# Mutating an antibody Fv against an NAD(P)-dependent oxidoreductase

The target was an NAD(P)-dependent oxidoreductase from Pseudomonadota.

Target sequence: MVNQLCIAGIVQGLAEGMALAKAADLNIPAVMETIAEAAAGSWQMSNRWKTMAAGEYEFGFAVDWMRKDLGIALREVSRLGGTAPLAALVDQFYADVQHEGGGQWDTSSLLTRLQR

Starting Fv, numbered sequentially along each chain: VH: QVQLTESGPGLVAPSQSLSITCTVSGFSLTQYEVHWVRQPPGKGLEWLVVISIFGSTAYNSALKSRLSISKDNSKSQVFLKMNSLQTDDTAMYYCARLDGDYYWGQGTTLTVSS VL: DIELTQSPATLSVTPGDSVSLSCRASQSVKKSLHWYQQKSHESPRLLIKYATKLASGIPSRFSGSGSGTDFTLSINSVETEDFGMYFCQQSHGLKYTFGGGTKLEIK

Backbone model:
Amino acid sequence: MVNQLCIAGIVQGLAEGMALAKAADLNIPAVMETIAEAAAGSWQMSNRWKTMAAGEYEFGFAVDWMRKDLGIALREVSRLGGTAPLAALVDQFYADVQHEGGGQWDTSSLLTRLQR
Amino acid sequence: QVQLTESGPGLVAPSQSLSITCTVSGFSLTQYEVHWVRQPPGKGLEWLVVISIFGSTAYNSALKSRLSISKDNSKSQVFLKMNSLQTDDTAMYYCARLDGDYYWGQGTTLTVSS
Amino acid sequence: DIELTQSPATLSVTPGDSVSLSCRASQSVKKSLHWYQQKSHESPRLLIKYATKLASGIPSRFSGSGSGTDFTLSINSVETEDFGMYFCQQSHGLKYTFGGGTKLEIK
């Protein structure tokens, strides 16, 4: 559960960063390879930036799974008297992805919300 | 090379429990989910269960009360357990990776007979 | 659970014929429908994923079409190695299901 809370923030941040890089017409491979070795790096960045750049999401850990896991985690946070506002927001962003038919897409498909 | 290999008891008496192991190589259980599918002799394929990369599970509704799945990522093993075996549980049991390129094990035969 | 109904159950053809196999879902699976071939004593072999995408190493005489509830696998000019069982499978949501199969046999 902790892992999924962290991933929600990591992947949303990655998606927003990639959306910026694409909008600014940056050299995506150069930017991502540099950042992956620095403080902003993550397993999700290293293993998803190429497929995100190509718009490929029919693989990996499905949005449907992620929402099931986030639901469990958010209920547990609430039971313990805490809050996870970023994870709650990102769960709703995954709901948007599901509405567009992306329930089977990898969790990196958050980028589709930021692109037309 | 991606490979999945099923290992099970072969013959089990009715009302007993089944335990089958799927050993995977060429990919990580932290990157791909694993499915179990069975096929009774001369019949079609029946999906049983999946375990996600983070350990969440989904089960065939008709069999959920009798099935459990777990895994050990460090050993590259996925474990299927089924309780209260009946003769109609006799089948070929496959584990499979159904994402990216698809891979199936060769299957292991379970016979439930007294 | 989503039920998949394949028709016909058996299809007898002569090599060189072109054929179509049907799969119907009890509710929309969008494009999350996949096709397999299975020959006697073998594991299933993926032919088409996501309704229309030809799997790696599959001959171009195979093609898939459909979306939602109605799906078709087409084989243009059947070859002798194509005889066997064909299954559809859906991956909509977390629980998968298979169709009952279509047997393609020599006439």

All structures and binding outcomes here were computed, and no affinity was measured.

## 1. Heavy S52W and light L94R

With heavy S52W and light L94R engineered in, the Fv was predicted to be a far looser partner for the target. Heavy S52 in CDR-H2 had rested against target W65, and light L94 in CDR-L3 against target D64 and W65. The variant could not be placed reliably, so its contacts were unknown. Two larger side chains may have crowded the tryptophan, though neither could be blamed individually. The starting design remained the baseline.

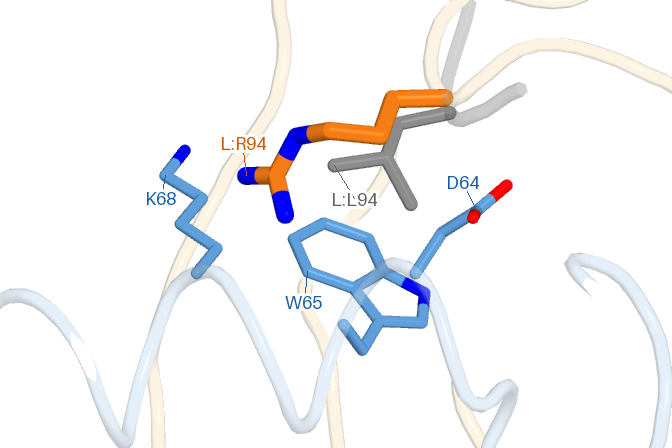
Light L94R, with the variant laid onto the earlier pose, is shown beside target D64, W65 and K68 (old side chain gray, new orange, target blue). Each close-up shows one of several predicted models, with close polar atoms joined by dashes; the discussion ignores those that don't recur across predictions.

## 2. Light S91N

In the light S91N variant, the modelled hold on the target was stronger. This CDR-L3 serine had only grazed target Q104, whereas asparagine hydrogen-bonded to it through both backbone and side chain. An amide reaches farther than a serine hydroxyl and can both donate and accept hydrogen bonds, which plausibly suited the glutamine. This variant became the baseline.

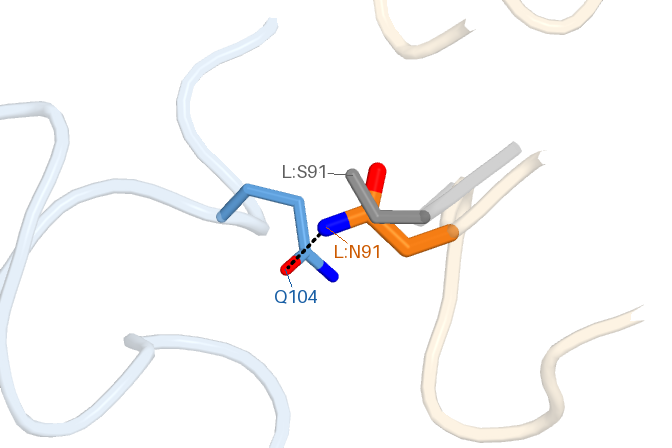
Light S91N is shown with target Q104.

## 3. Heavy F54M, heavy S56Y and light L94F

Swapping in heavy F54M, heavy S56Y and light L94F left predicted binding about the same. In CDR-H2, heavy M54 kept the phenylalanine's contact with target F61 but lost target Q4 and I7. Heavy Y56 retained the serine's contact with target W65 and hydrogen bond to target D69, and also reached target F61. Light F94 met target D64, W65 and K68, as the baseline leucine did.

Elsewhere, heavy Q31 gained a backbone hydrogen bond with target G60, while heavy T57 and D99 lost their bonds to target K68 and G60, respectively. Gains and losses may have cancelled, and the baseline stood.

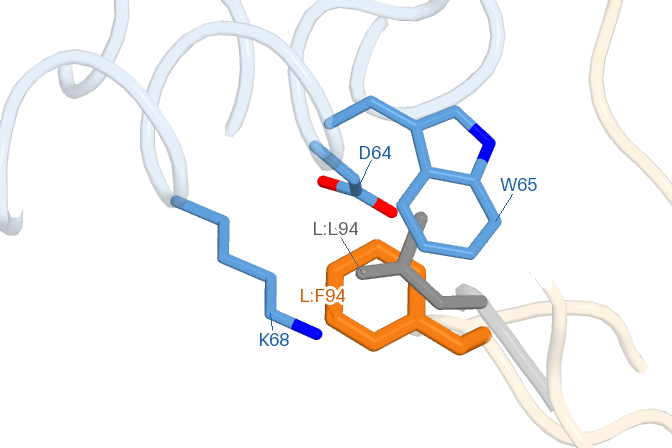
Light L94F is shown with target D64, W65 and K68.

## 4. Heavy T57I and light L94V

Introducing heavy T57I and light L94V lowered the predicted affinity. The backbone of heavy T57 in CDR-H2 had hydrogen-bonded to target K68, but isoleucine merely brushed target W65. The shorter light V94 kept target D64 and W65 but also let go of K68, and heavy S56 lost its bond to target D69. A loosened grip on this target helix was a plausible cause, and neither mutation was kept.

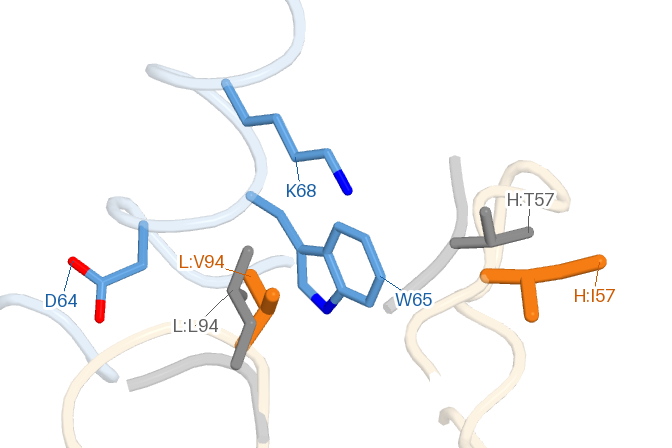
Light L94V and heavy T57I are shown with target D64, W65 and K68.

## 5. Heavy E33Y, light K30R and light S32E

The variant with heavy E33Y, light K30R and light S32E showed greatly reduced binding in the prediction. Heavy E33 in CDR-H1 had hydrogen-bonded to target W65, while light K30 and S32 in CDR-L1 had only skimmed target G101 and Q104, respectively. No trustworthy arrangement of the complex emerged. A bulky ring may have disrupted the bond to the tryptophan, but the light-chain mutations could also have contributed. All were discarded.

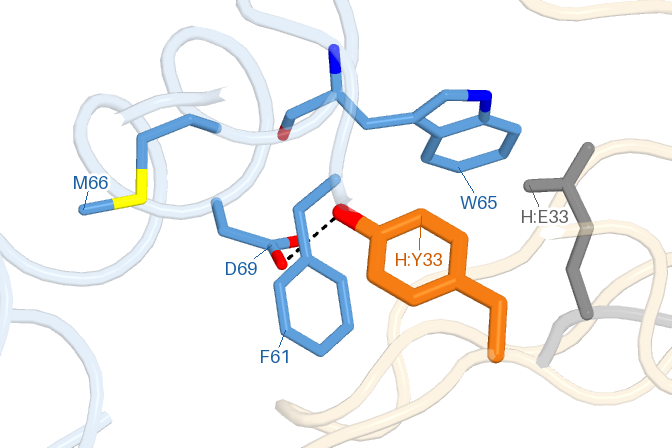
Heavy E33Y is shown with target F61, W65, M66 and D69.

## 6. Light L94V

With light L94V alone, the Fv was computed to be a looser partner. Valine again kept target D64 and W65 but lost K68, and the bond from heavy T57 to that lysine disappeared even with the threonine unchanged. New contacts from heavy Q31, Y32 and S52 to the target's F59–F61 loop evidently did not compensate. Leucine's extra reach seemed useful, and this mutation could have accounted for the decline in variant 4. The baseline kept leucine.

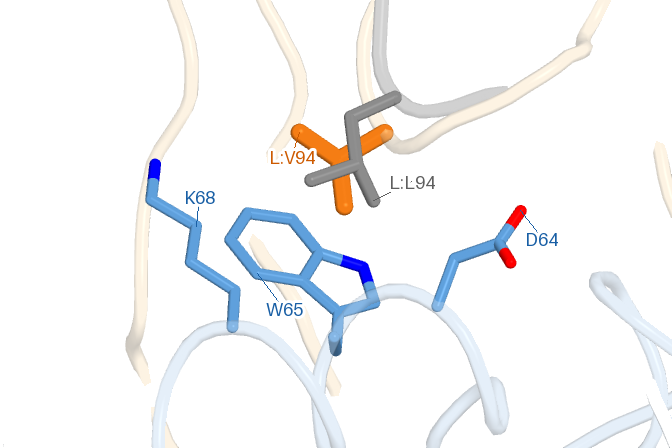
Light L94V is shown with target D64, W65 and K68.

## 7. Light L94Y

In the light L94Y variant, the predicted hold was much weaker. Tyrosine lay against target W65 and K68 but lost leucine's contact with D64, while heavy S52 and A58 gained contacts with target F61 and W65, respectively. These modest changes did not explain so large a drop. The mutation was dropped.

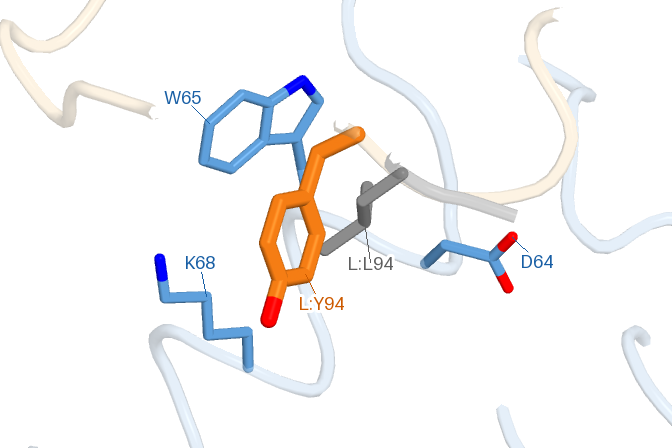
Light L94Y is shown with target D64, W65 and K68.

## 8. Heavy E33Q and light L94Y

Swapping in heavy E33Q together with light L94Y left an Fv expected to bind about as well as the baseline. Heavy Q33 preserved the hydrogen bond to target W65, since an amide oxygen, like a carboxylate, can accept one from an indole NH. Light Y94 again met target W65 and K68 without D64.

The only sequence difference from variant 7 was heavy E33Q, so it apparently offset the tyrosine's penalty. Removing a charge near the aromatic patch might have helped, but the contacts did not establish this, and glutamine was never tested with light L94. The baseline was unchanged.

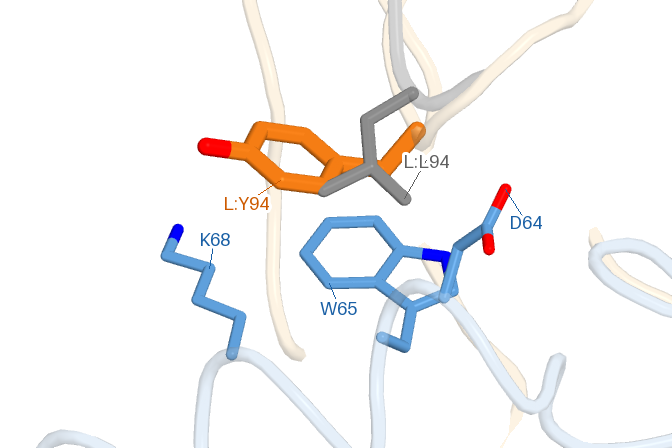
Light L94Y is shown with target D64, W65 and K68.

## 9. Light K30F and light S32N

Introducing light K30F and light S32N greatly raised the predicted affinity. Light K30 had scarcely reached target G101, whereas phenylalanine settled against target E100 and G101. Light N32 made only faint contact with target Q104, as serine had, and with G101.

Glycine leaves its backbone exposed, so a flat ring may have covered this spot better than a flexible, charged lysine. The mutations were not tested separately, however, and both entered the baseline.

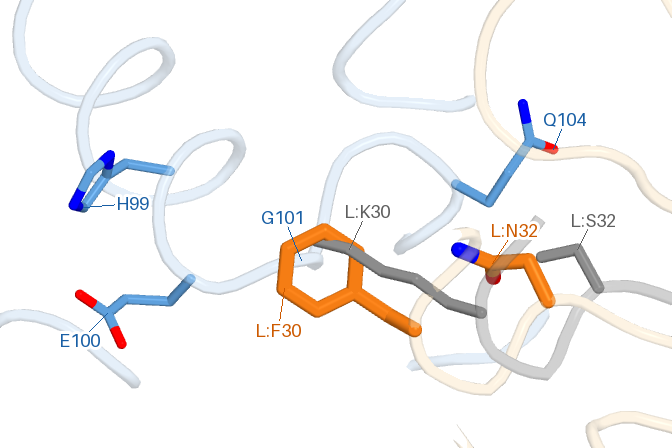
Light K30F and S32N are shown with target H99, E100, G101 and Q104.

## 10. Light L94Y

On the updated baseline, the light L94Y variant showed sharply reduced binding in the model. Here leucine touched target D64 and W65, and tyrosine kept both while adding K68. Losing D64 therefore could not be the general explanation for tyrosine's cost, and touching K68 was no guarantee of benefit. The contacts left the penalty unexplained, and leucine stayed.

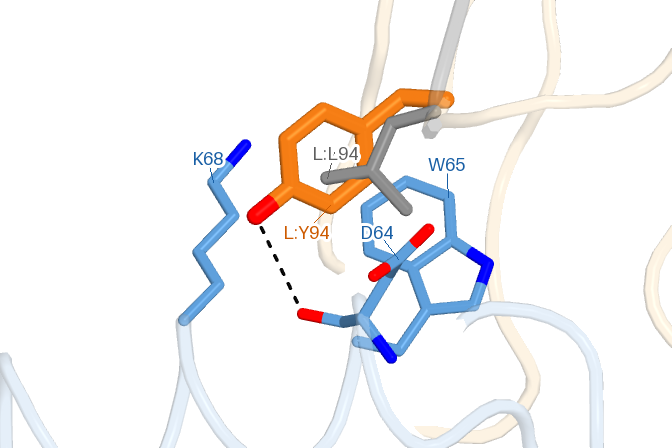
Light L94Y is shown with target D64, W65 and K68.

## 11. Heavy I53V, heavy F54Y and light Y96D

With heavy I53V, heavy F54Y and light Y96D engineered in, the Fv was predicted to be a looser partner. The conservative CDR-H2 mutations kept their contacts: heavy V53 with target F61, and heavy Y54 with target Q4 and F61. In CDR-L3, light Y96 had grazed target Q104, while aspartate found no lasting partner. An unpaired charge near the interface may have been costly, as may the smaller side chain at heavy 53. None was carried forward.

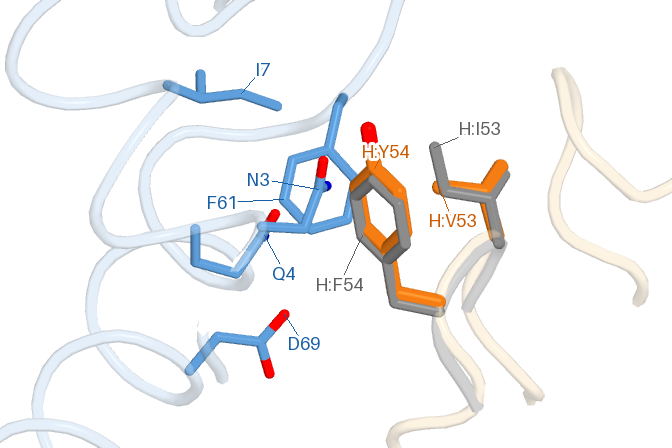
Heavy F54Y and I53V are shown with target N3, Q4, I7, F61 and D69.

## 12. Heavy S52W and light Y50D

In the variant with heavy S52W and light Y50D, the computed hold was far weaker. Heavy S52 had sat against target W65, and light Y50 in CDR-L2 against target E58, but the mutated Fv found no dependable position. As in variant 1, tryptophan may have been too large for heavy 52, and here aspartate could also have repelled the target glutamate. The baseline stood.

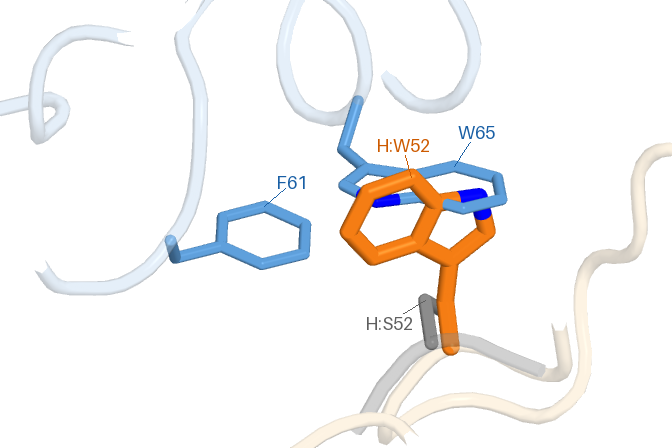
Heavy S52W, with the variant laid onto the earlier pose, is shown beside target F61 and W65.

## 13. Heavy A58S, heavy D99Q and light Y50M

Swapping in heavy A58S, heavy D99Q and light Y50M gave a stronger predicted binder. The Fv shifted on the target, and heavy S58 in CDR-H2 leaned on target W65, which alanine had only brushed. In CDR-H3, heavy Q99 kept aspartate's contact with target F59 and its hydrogen bond to the target G60 backbone. Light M50 lay against target G101, whereas tyrosine had met E58.

Heavy Q31, Y32 and S52 engaged the target's F59–F61 loop, while the bonds to target K68 and D69 were lost. Similar exchanges had occurred without benefit in variant 8, so they were not a sufficient explanation. Removing a negative charge near target E58 may have helped, but no mutation was isolated. All three joined the baseline.

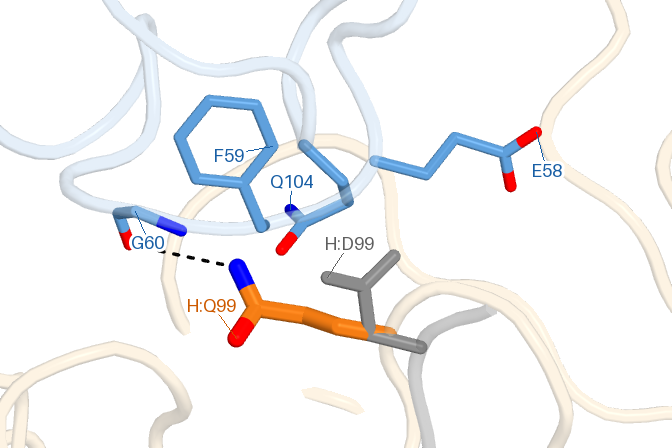
Heavy D99Q, with the old binder laid onto the new pose, is shown beside target E58, F59, G60 and Q104.

## 14. Heavy S56V and light N32T

Introducing heavy S56V and light N32T lowered the modelled affinity. Heavy 56 still touched target W65, and light 32 still touched target G101, so the contacts did not explain the decline. Both new side chains branch close to the backbone and may have fitted less comfortably. Neither was retained.

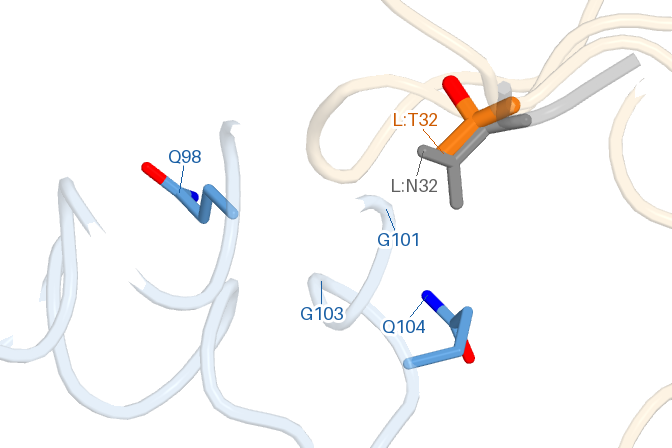
Light N32T is shown with target Q98, G101, G103 and Q104.

## 15. Light N91K

The light N91K variant showed essentially unchanged predicted binding. Like asparagine in this baseline, lysine lay against target Q104 and hydrogen-bonded to it through the backbone. This suggested that, in the shifted pose, reach and backbone placement mattered more than the amide itself. The baseline kept asparagine.

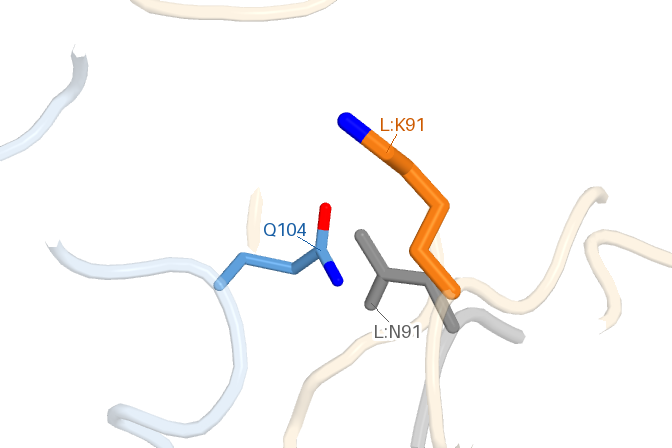
Light N91K is shown with target Q104.

## The final design and the target's preferences

The best design was variant 13, carrying heavy A58S and D99Q with light K30F, S32N, Y50M and S91N. It had a confidently modelled interface and was predicted to bind far better than the starting Fv.

Final sequence: VH: QVQLTESGPGLVAPSQSLSITCTVSGFSLTQYEVHWVRQPPGKGLEWLVVISIFGSTSYNSALKSRLSISKDNSKSQVFLKMNSLQTDDTAMYYCARLQGDYYWGQGTTLTVSS VL: DIELTQSPATLSVTPGDSVSLSCRASQSVFKNLHWYQQKSHESPRLLIKMATKLASGIPSRFSGSGSGTDFTLSINSVETEDFGMYFCQQNHGLKYTFGGGTKLEIK

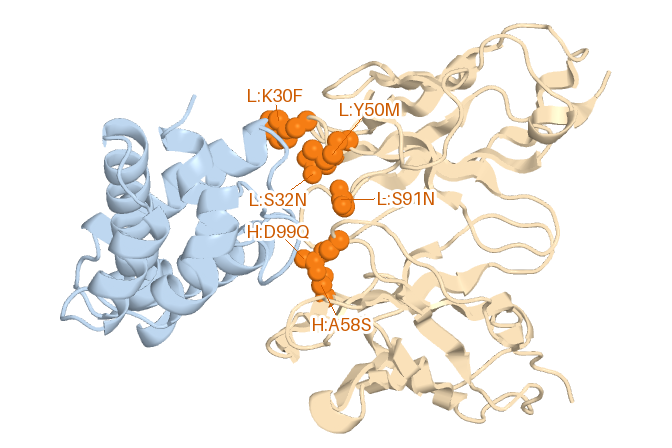
The whole final complex is shown with the target in pale blue, the binder in pale orange and the side chains that differ from the start as orange spheres.

The predictions favored a close fit around target W65, with a hydrogen-bond acceptor at heavy 33, small serines at heavy 52 and 58, and leucine at light 94. On the neighbouring target loop, heavy I53 and F54 supplied hydrophobic cover for F61, and heavy Y32 and Q99 met F59. Heavy Q31, Q99 and G100 hydrogen-bonded to that loop's backbone, and light K49 formed a salt bridge with target E58.

Around target H99 and G101, the predictions favored aromatic light F30 together with light N32 and M50, though each arrived in a combination. Target Q104 was held by light N91, G93 and Y96, with asparagine preferred to serine at light 91 and lysine tolerated.

The clearest mutations to avoid were valine at light 94, and tyrosine there while heavy E33 remained. On weaker evidence from combined mutations, the predictions also disfavored large rings at heavy 33 and 52, aspartate at light 50 and 96, and the pairing of heavy V56 with light T32.